A nanobody against a DUF2442 protein from Treponema

The starting design is a 126-residue nanobody that lays all three of its CDR loops across the strands and neighbouring loops of its target, a DUF2442 domain-containing protein from Treponema. All structures and outcomes here come from computation, and none has been measured.

Target: MHEKNGIVYSDNPEPMLTVLEIKHMYSGVYMVKFSNDQIRLFDSTILKGEVFEPLSRPEIYENPMLKYGIVTWNNGQIDCSPEYMYKNSYEYNKSEIVVA

Starting design: EVQLVESGGGLVQPGGSLRLSCAASGRPLRLIVDAWYRQAPGKGRELVAGIIFNGPTHYADSVKGRFTISRDNAKNTLYLQMNSLRPEDTAVYYCAALLYDDSLGDNSLSNLYFYWGQGTLVTVSS

Residues are numbered sequentially along each chain, not by an antibody scheme. CDR1 follows the target's C-terminal stretch, CDR2 lies near target Tyr26, Asp43 and Tyr90, and CDR3 covers target Met25, Met31 and Ile39. Each variant makes replacements in the template, meaning the best binder design so far, and is compared with it.

The first variant is L109G. In CDR3, Leu109 rests against target Glu21, Ile22, Met31 and Ile39, and its backbone hydrogen-bonds to Glu21 and Lys23. The predicted effect is negative, and no reliable pose emerges. Glycine probably empties a largely nonpolar niche and loosens the backbone that makes those bonds.

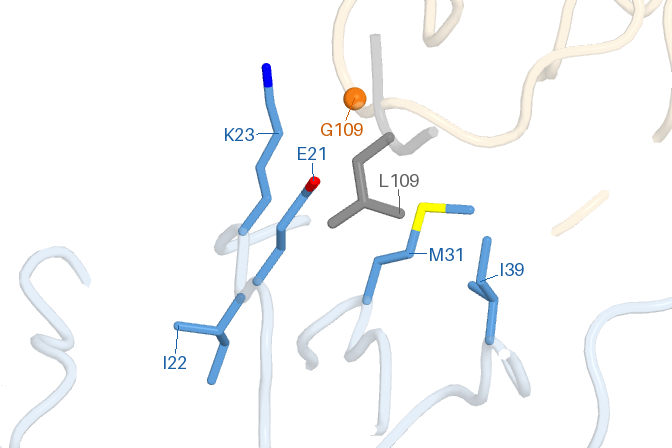
L109G beside target Glu21, Ile22, Lys23, Met31 and Ile39, with the old side chain gray, the new residue orange and the target blue. The close-ups each come from a single predicted structure, whose polar contacts are dashed; some don't hold up in repeat predictions, and the text doesn't count them.

Next, L31S is paired with S108Y. Leu31 of CDR1 touches target Asn93 and shares a backbone hydrogen bond with it, while Ser108 of CDR3 grazes target Glu21 and Lys33. This is a poorer predicted binder, with an uncertain placement. Either lost leucine packing or crowding by the tyrosine could be responsible.

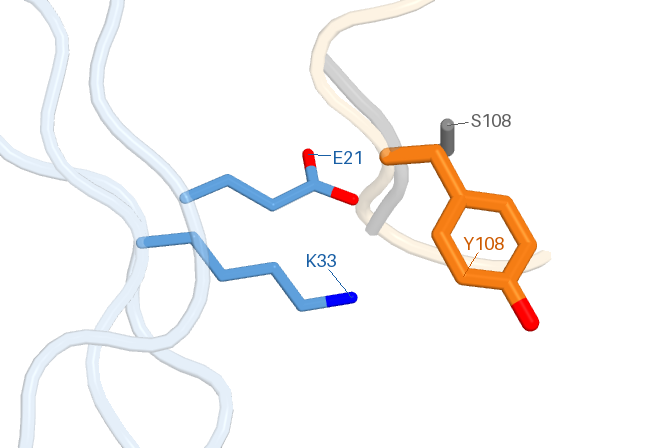
S108Y beside target Glu21 and Lys33.

L112I alters a CDR3 leucine that leans on target Met31. The predicted effect is neutral, and the template keeps leucine. Isoleucine reaches the same methionine, suggesting that either branching pattern fits.

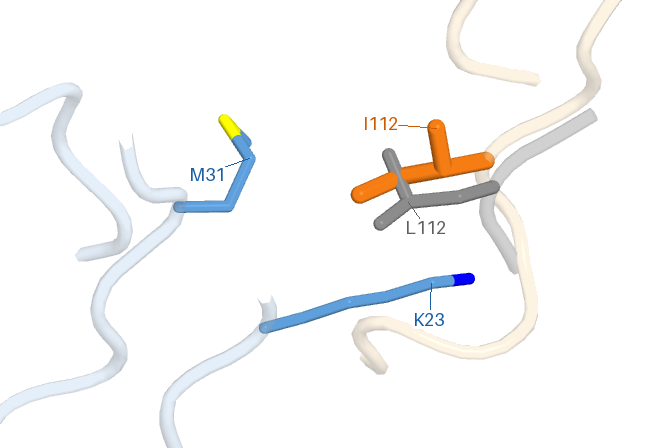
L112I with target Lys23 and Met31.

Another variant combines L99F with S108Y, both in CDR3. Leu99 contacts target Ile97, and Ser108 lies at the fringe of target Glu21 and Lys33. The pair is expected to hurt. The complex cannot be modelled with confidence, and although both replacements add bulk, neither can be blamed individually.

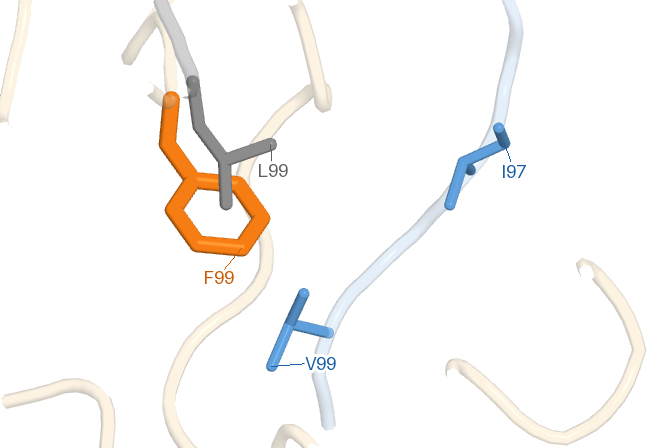
L99F near target Ile97 and Val99.

G26F and V33W put aromatic rings into CDR1, where Gly26 skims the target from Ile97 to Ala100 and Val33 meets target Tyr26. The result is a poorer predicted binder without a settled pose. One or both sites may lack room for a large ring.

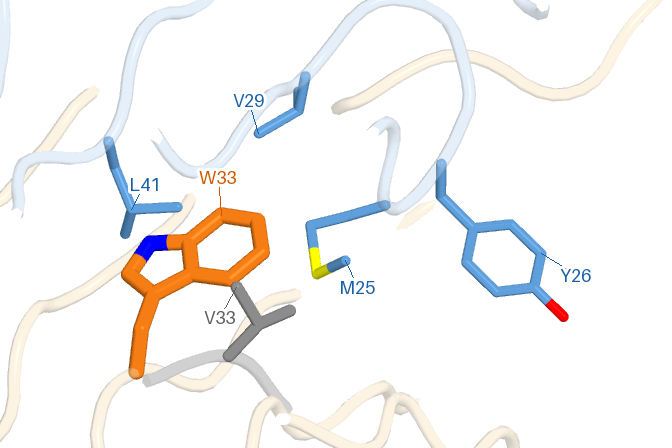
V33W among target Met25, Tyr26, Val29 and Leu41.

L98F replaces the CDR3 leucine that lies against target Met25. The predicted effect is strongly positive, and this variant becomes the template. Phe98 keeps the same partner, and its broad face plausibly suits the polarizable sulfur of methionine better. Elsewhere, binder Tyr100 gains contact with target Met31 and binder Leu109 with target Lys33, while binder Ile52 leaves target Leu41.

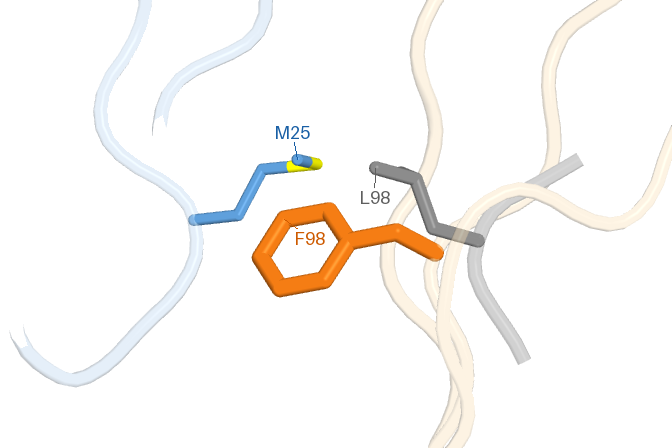
L98F beside target Met25.

On this template, V33P is combined with I52A. Binder Val33 touches target Met25 and Tyr26, and Ile52 of CDR2 touches target Val29. Together the replacements are expected to hurt greatly, and no dependable pose is found. Proline may distort the backbone and alanine may leave a gap, but their effects cannot be separated.

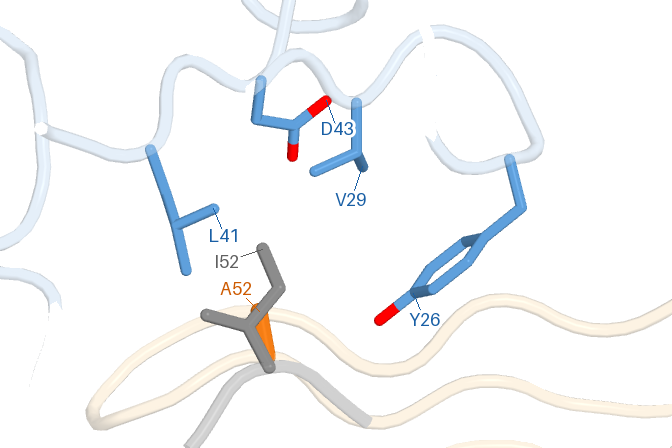
I52A with target Tyr26, Val29, Leu41 and Asp43.

F98Y and D106T both fall in CDR3, where Phe98 covers target Met25 and the backbone of Asp106 hydrogen-bonds to target Lys33. Predicted binding is about the same, so the template stands. Tyr98 touches target Lys23 as well as Met25, whereas Thr106 has no lasting partner. Binder Val33 and Ile52 reach target Leu41 and binder Ser108 bonds to target Glu21, but binder Leu109 parts from target Lys33. Gains and losses may cancel.

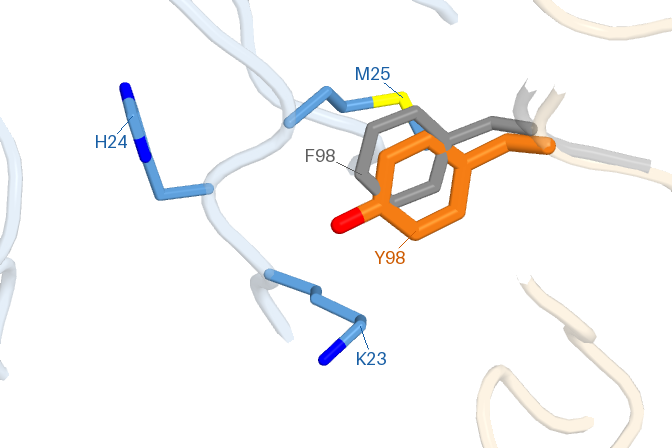
F98Y, from the paired variant, with target Lys23, His24 and Met25.

F98Y alone adds just a hydroxyl to the ring on target Met25. It is expected neither to help nor to hurt, and is not retained. Tyr98 preserves the packing and hydrogen-bonds to the methionine's backbone. The ring seems to be what matters, perhaps because the new bond only repays the cost of taking the hydroxyl out of water.

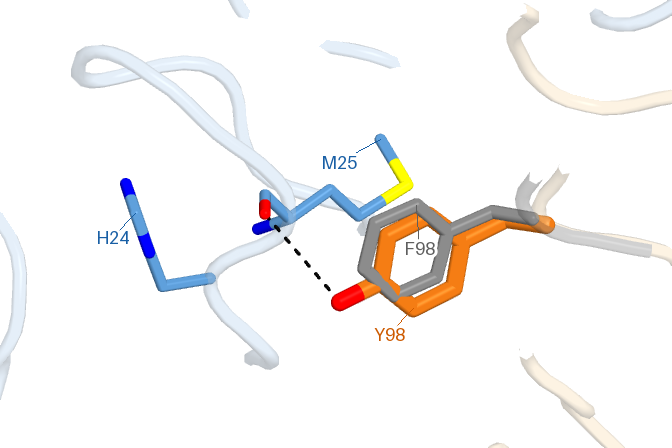
F98Y beside target His24 and Met25.

I52L reshapes the CDR2 side chain next to target Val29. The predicted effect is again neutral, and Ile52 stays. Leucine reaches target Tyr26 and Leu41 in addition to Val29, though the backbone bond between binder Gly26 and target Val99 disappears. Wider contact need not mean stronger predicted binding.

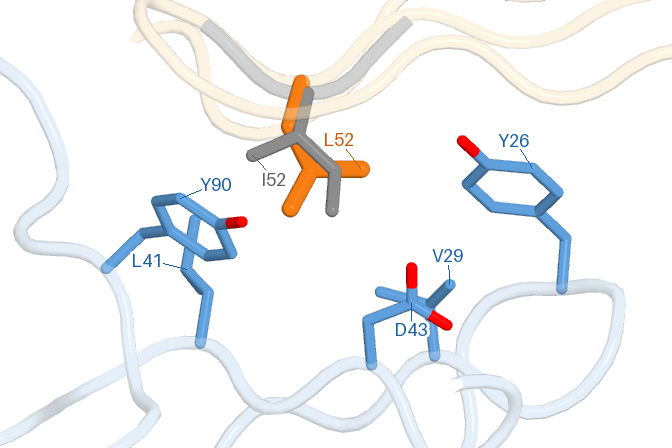
I52L among target Tyr26, Val29, Leu41, Asp43 and Tyr90.

H58D changes a CDR2 histidine that nestles among target Tyr26, Val29 and Asp43, hydrogen-bonding to the tyrosine and the aspartate. This replacement is expected to hurt. Asp58 holds no persistent contact, and hydrogen bonds from binder Ile51 to target Tyr26 and from binder Gly26 to target Val99 are also lost. Repulsion from the like charge of target Asp43 is a likely cause.

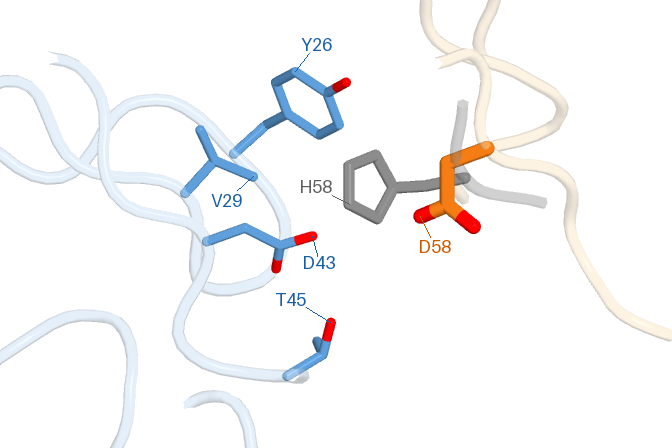
H58D with target Tyr26, Val29, Asp43 and Thr45.

In R27I, the outgoing CDR1 arginine only brushes target Val98 and Ala100. The variant is a far poorer predicted binder and cannot be placed reliably. Such slight contacts do not explain so large a loss.

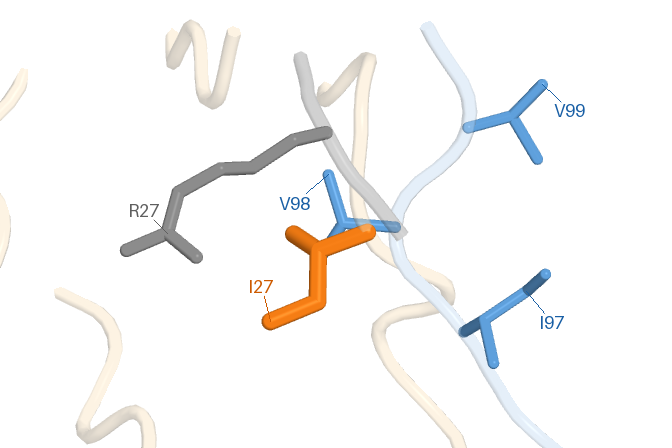
R27I laid onto the template's pose, near target Ile97, Val98 and Val99.

I32M comes with N54L. Ile32 of CDR1 sits among target Met25, Met31, Leu41 and Tyr92, while Asn54 of CDR2 scarcely reaches target Tyr90. The predicted effect is strongly negative, with no trustworthy pose. Flexible methionine may fill that hydrophobic patch less well than compact isoleucine, although N54L could also be the cause.

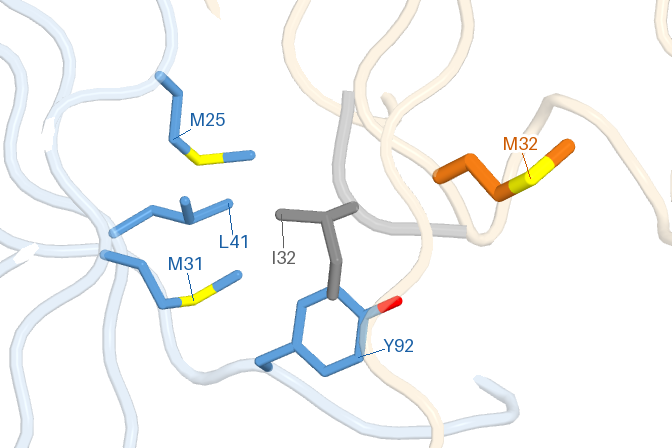
I32M among target Met25, Met31, Leu41 and Tyr92.

L99I moves the branch point of a CDR3 leucine that touches target Val98 in this template. It gives a poorer predicted binder. Ile99 contacts target Ile97 instead, so branching close to the backbone may fit this stretch less comfortably.

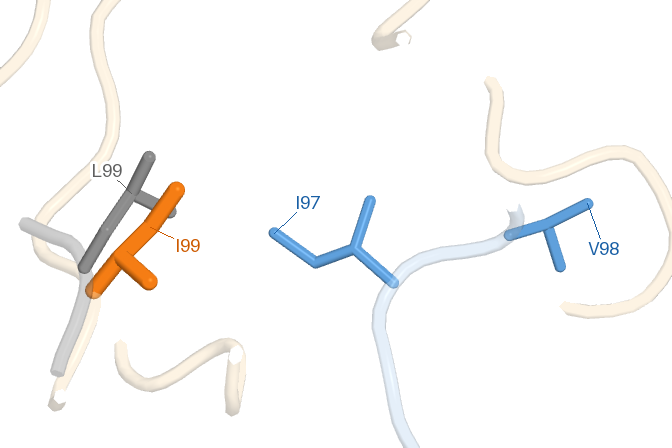
L99I beside target Ile97 and Val98.

P56N is paired with L112I. Pro56 of CDR2 rests on target Tyr90, and Leu112 of CDR3 on target Lys23, Met25 and Met31. The pair is expected to help greatly, and both replacements enter the template. Asn56 hydrogen-bonds to Tyr90, while Ile112 keeps the leucine's partners. Binder Ile52 and Phe53 now reach target Leu41, and the backbone of binder Leu31 bonds to target Tyr92. In exchange, binder Ile32 leaves target Met25 and Leu41, and binder Gly26 loses its bond to target Val99. The earlier neutrality of L112I points toward Asn56 as the source of the gain, but that was on another template, and P56N is untested alone.

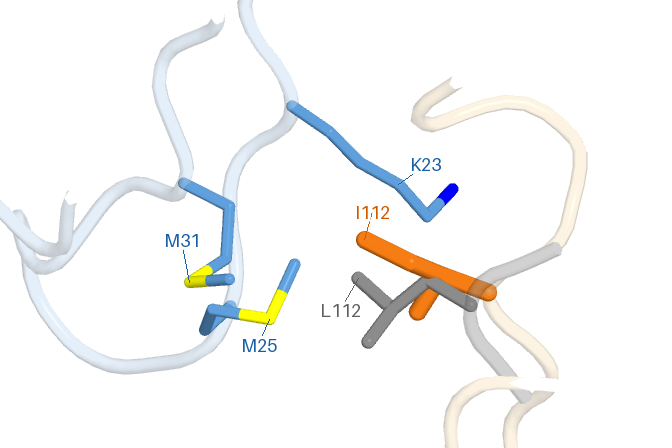
L112I with target Lys23, Met25 and Met31.

F53D replaces a CDR2 ring that lies against target Leu41, Tyr90, Glu91 and Tyr92. The predicted effect is strongly negative. Asp53 touches only target Asn93. Despite some new contacts elsewhere, binder Leu31 loses its bond to target Tyr92, and binder Tyr100 withdraws from target Tyr92 and Lys94. A small carboxylate probably cannot cover this mostly nonpolar surface, and target Glu91 may repel it.

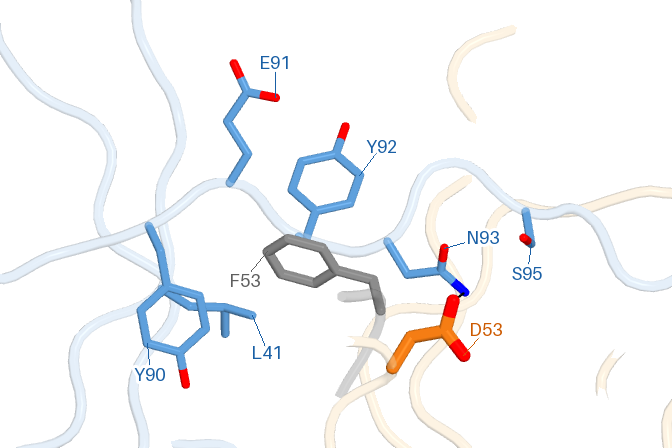
F53D with target Leu41, Tyr90, Glu91, Tyr92, Asn93 and Ser95.

The best design of the series carries P56N, L98F and L112I. It is a far better predicted binder than the start, and its interface is modelled with confidence.

Final design: EVQLVESGGGLVQPGGSLRLSCAASGRPLRLIVDAWYRQAPGKGRELVAGIIFNGNTHYADSVKGRFTISRDNAKNTLYLQMNSLRPEDTAVYYCAAFLYDDSLGDNSLSNIYFYWGQGTLVTVSS

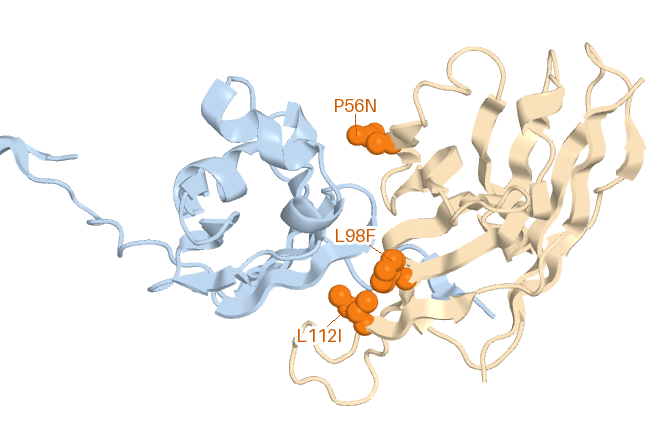
The final complex, with the target pale blue, the binder pale orange and the side chains from P56N, L98F and L112I as orange spheres.

Against this target, the predictions favor well-fitted hydrophobic side chains with a few polar partners beside them. In the binder, that means an aromatic ring at 98, either phenylalanine or tyrosine, on target Met25; phenylalanine at 53 against target Leu41, Tyr90 and Tyr92; and leucine at 109 among target Ile22, Met31 and Ile39. The favored polar partners are His58 facing target Asp43 and, in company with Ile112, Asn56 facing target Tyr90. Binder positions 52 and 112 accept leucine or isoleucine, whereas 99 prefers leucine.

The predictions disfavor aspartate at binder positions 53 and 58, glycine at 109 and isoleucine in place of Arg27. On the weaker evidence of paired replacements, they also favor leaving the binder's Leu31, Ile32 and Val33 intact and keeping large rings out of its positions 26 and 108.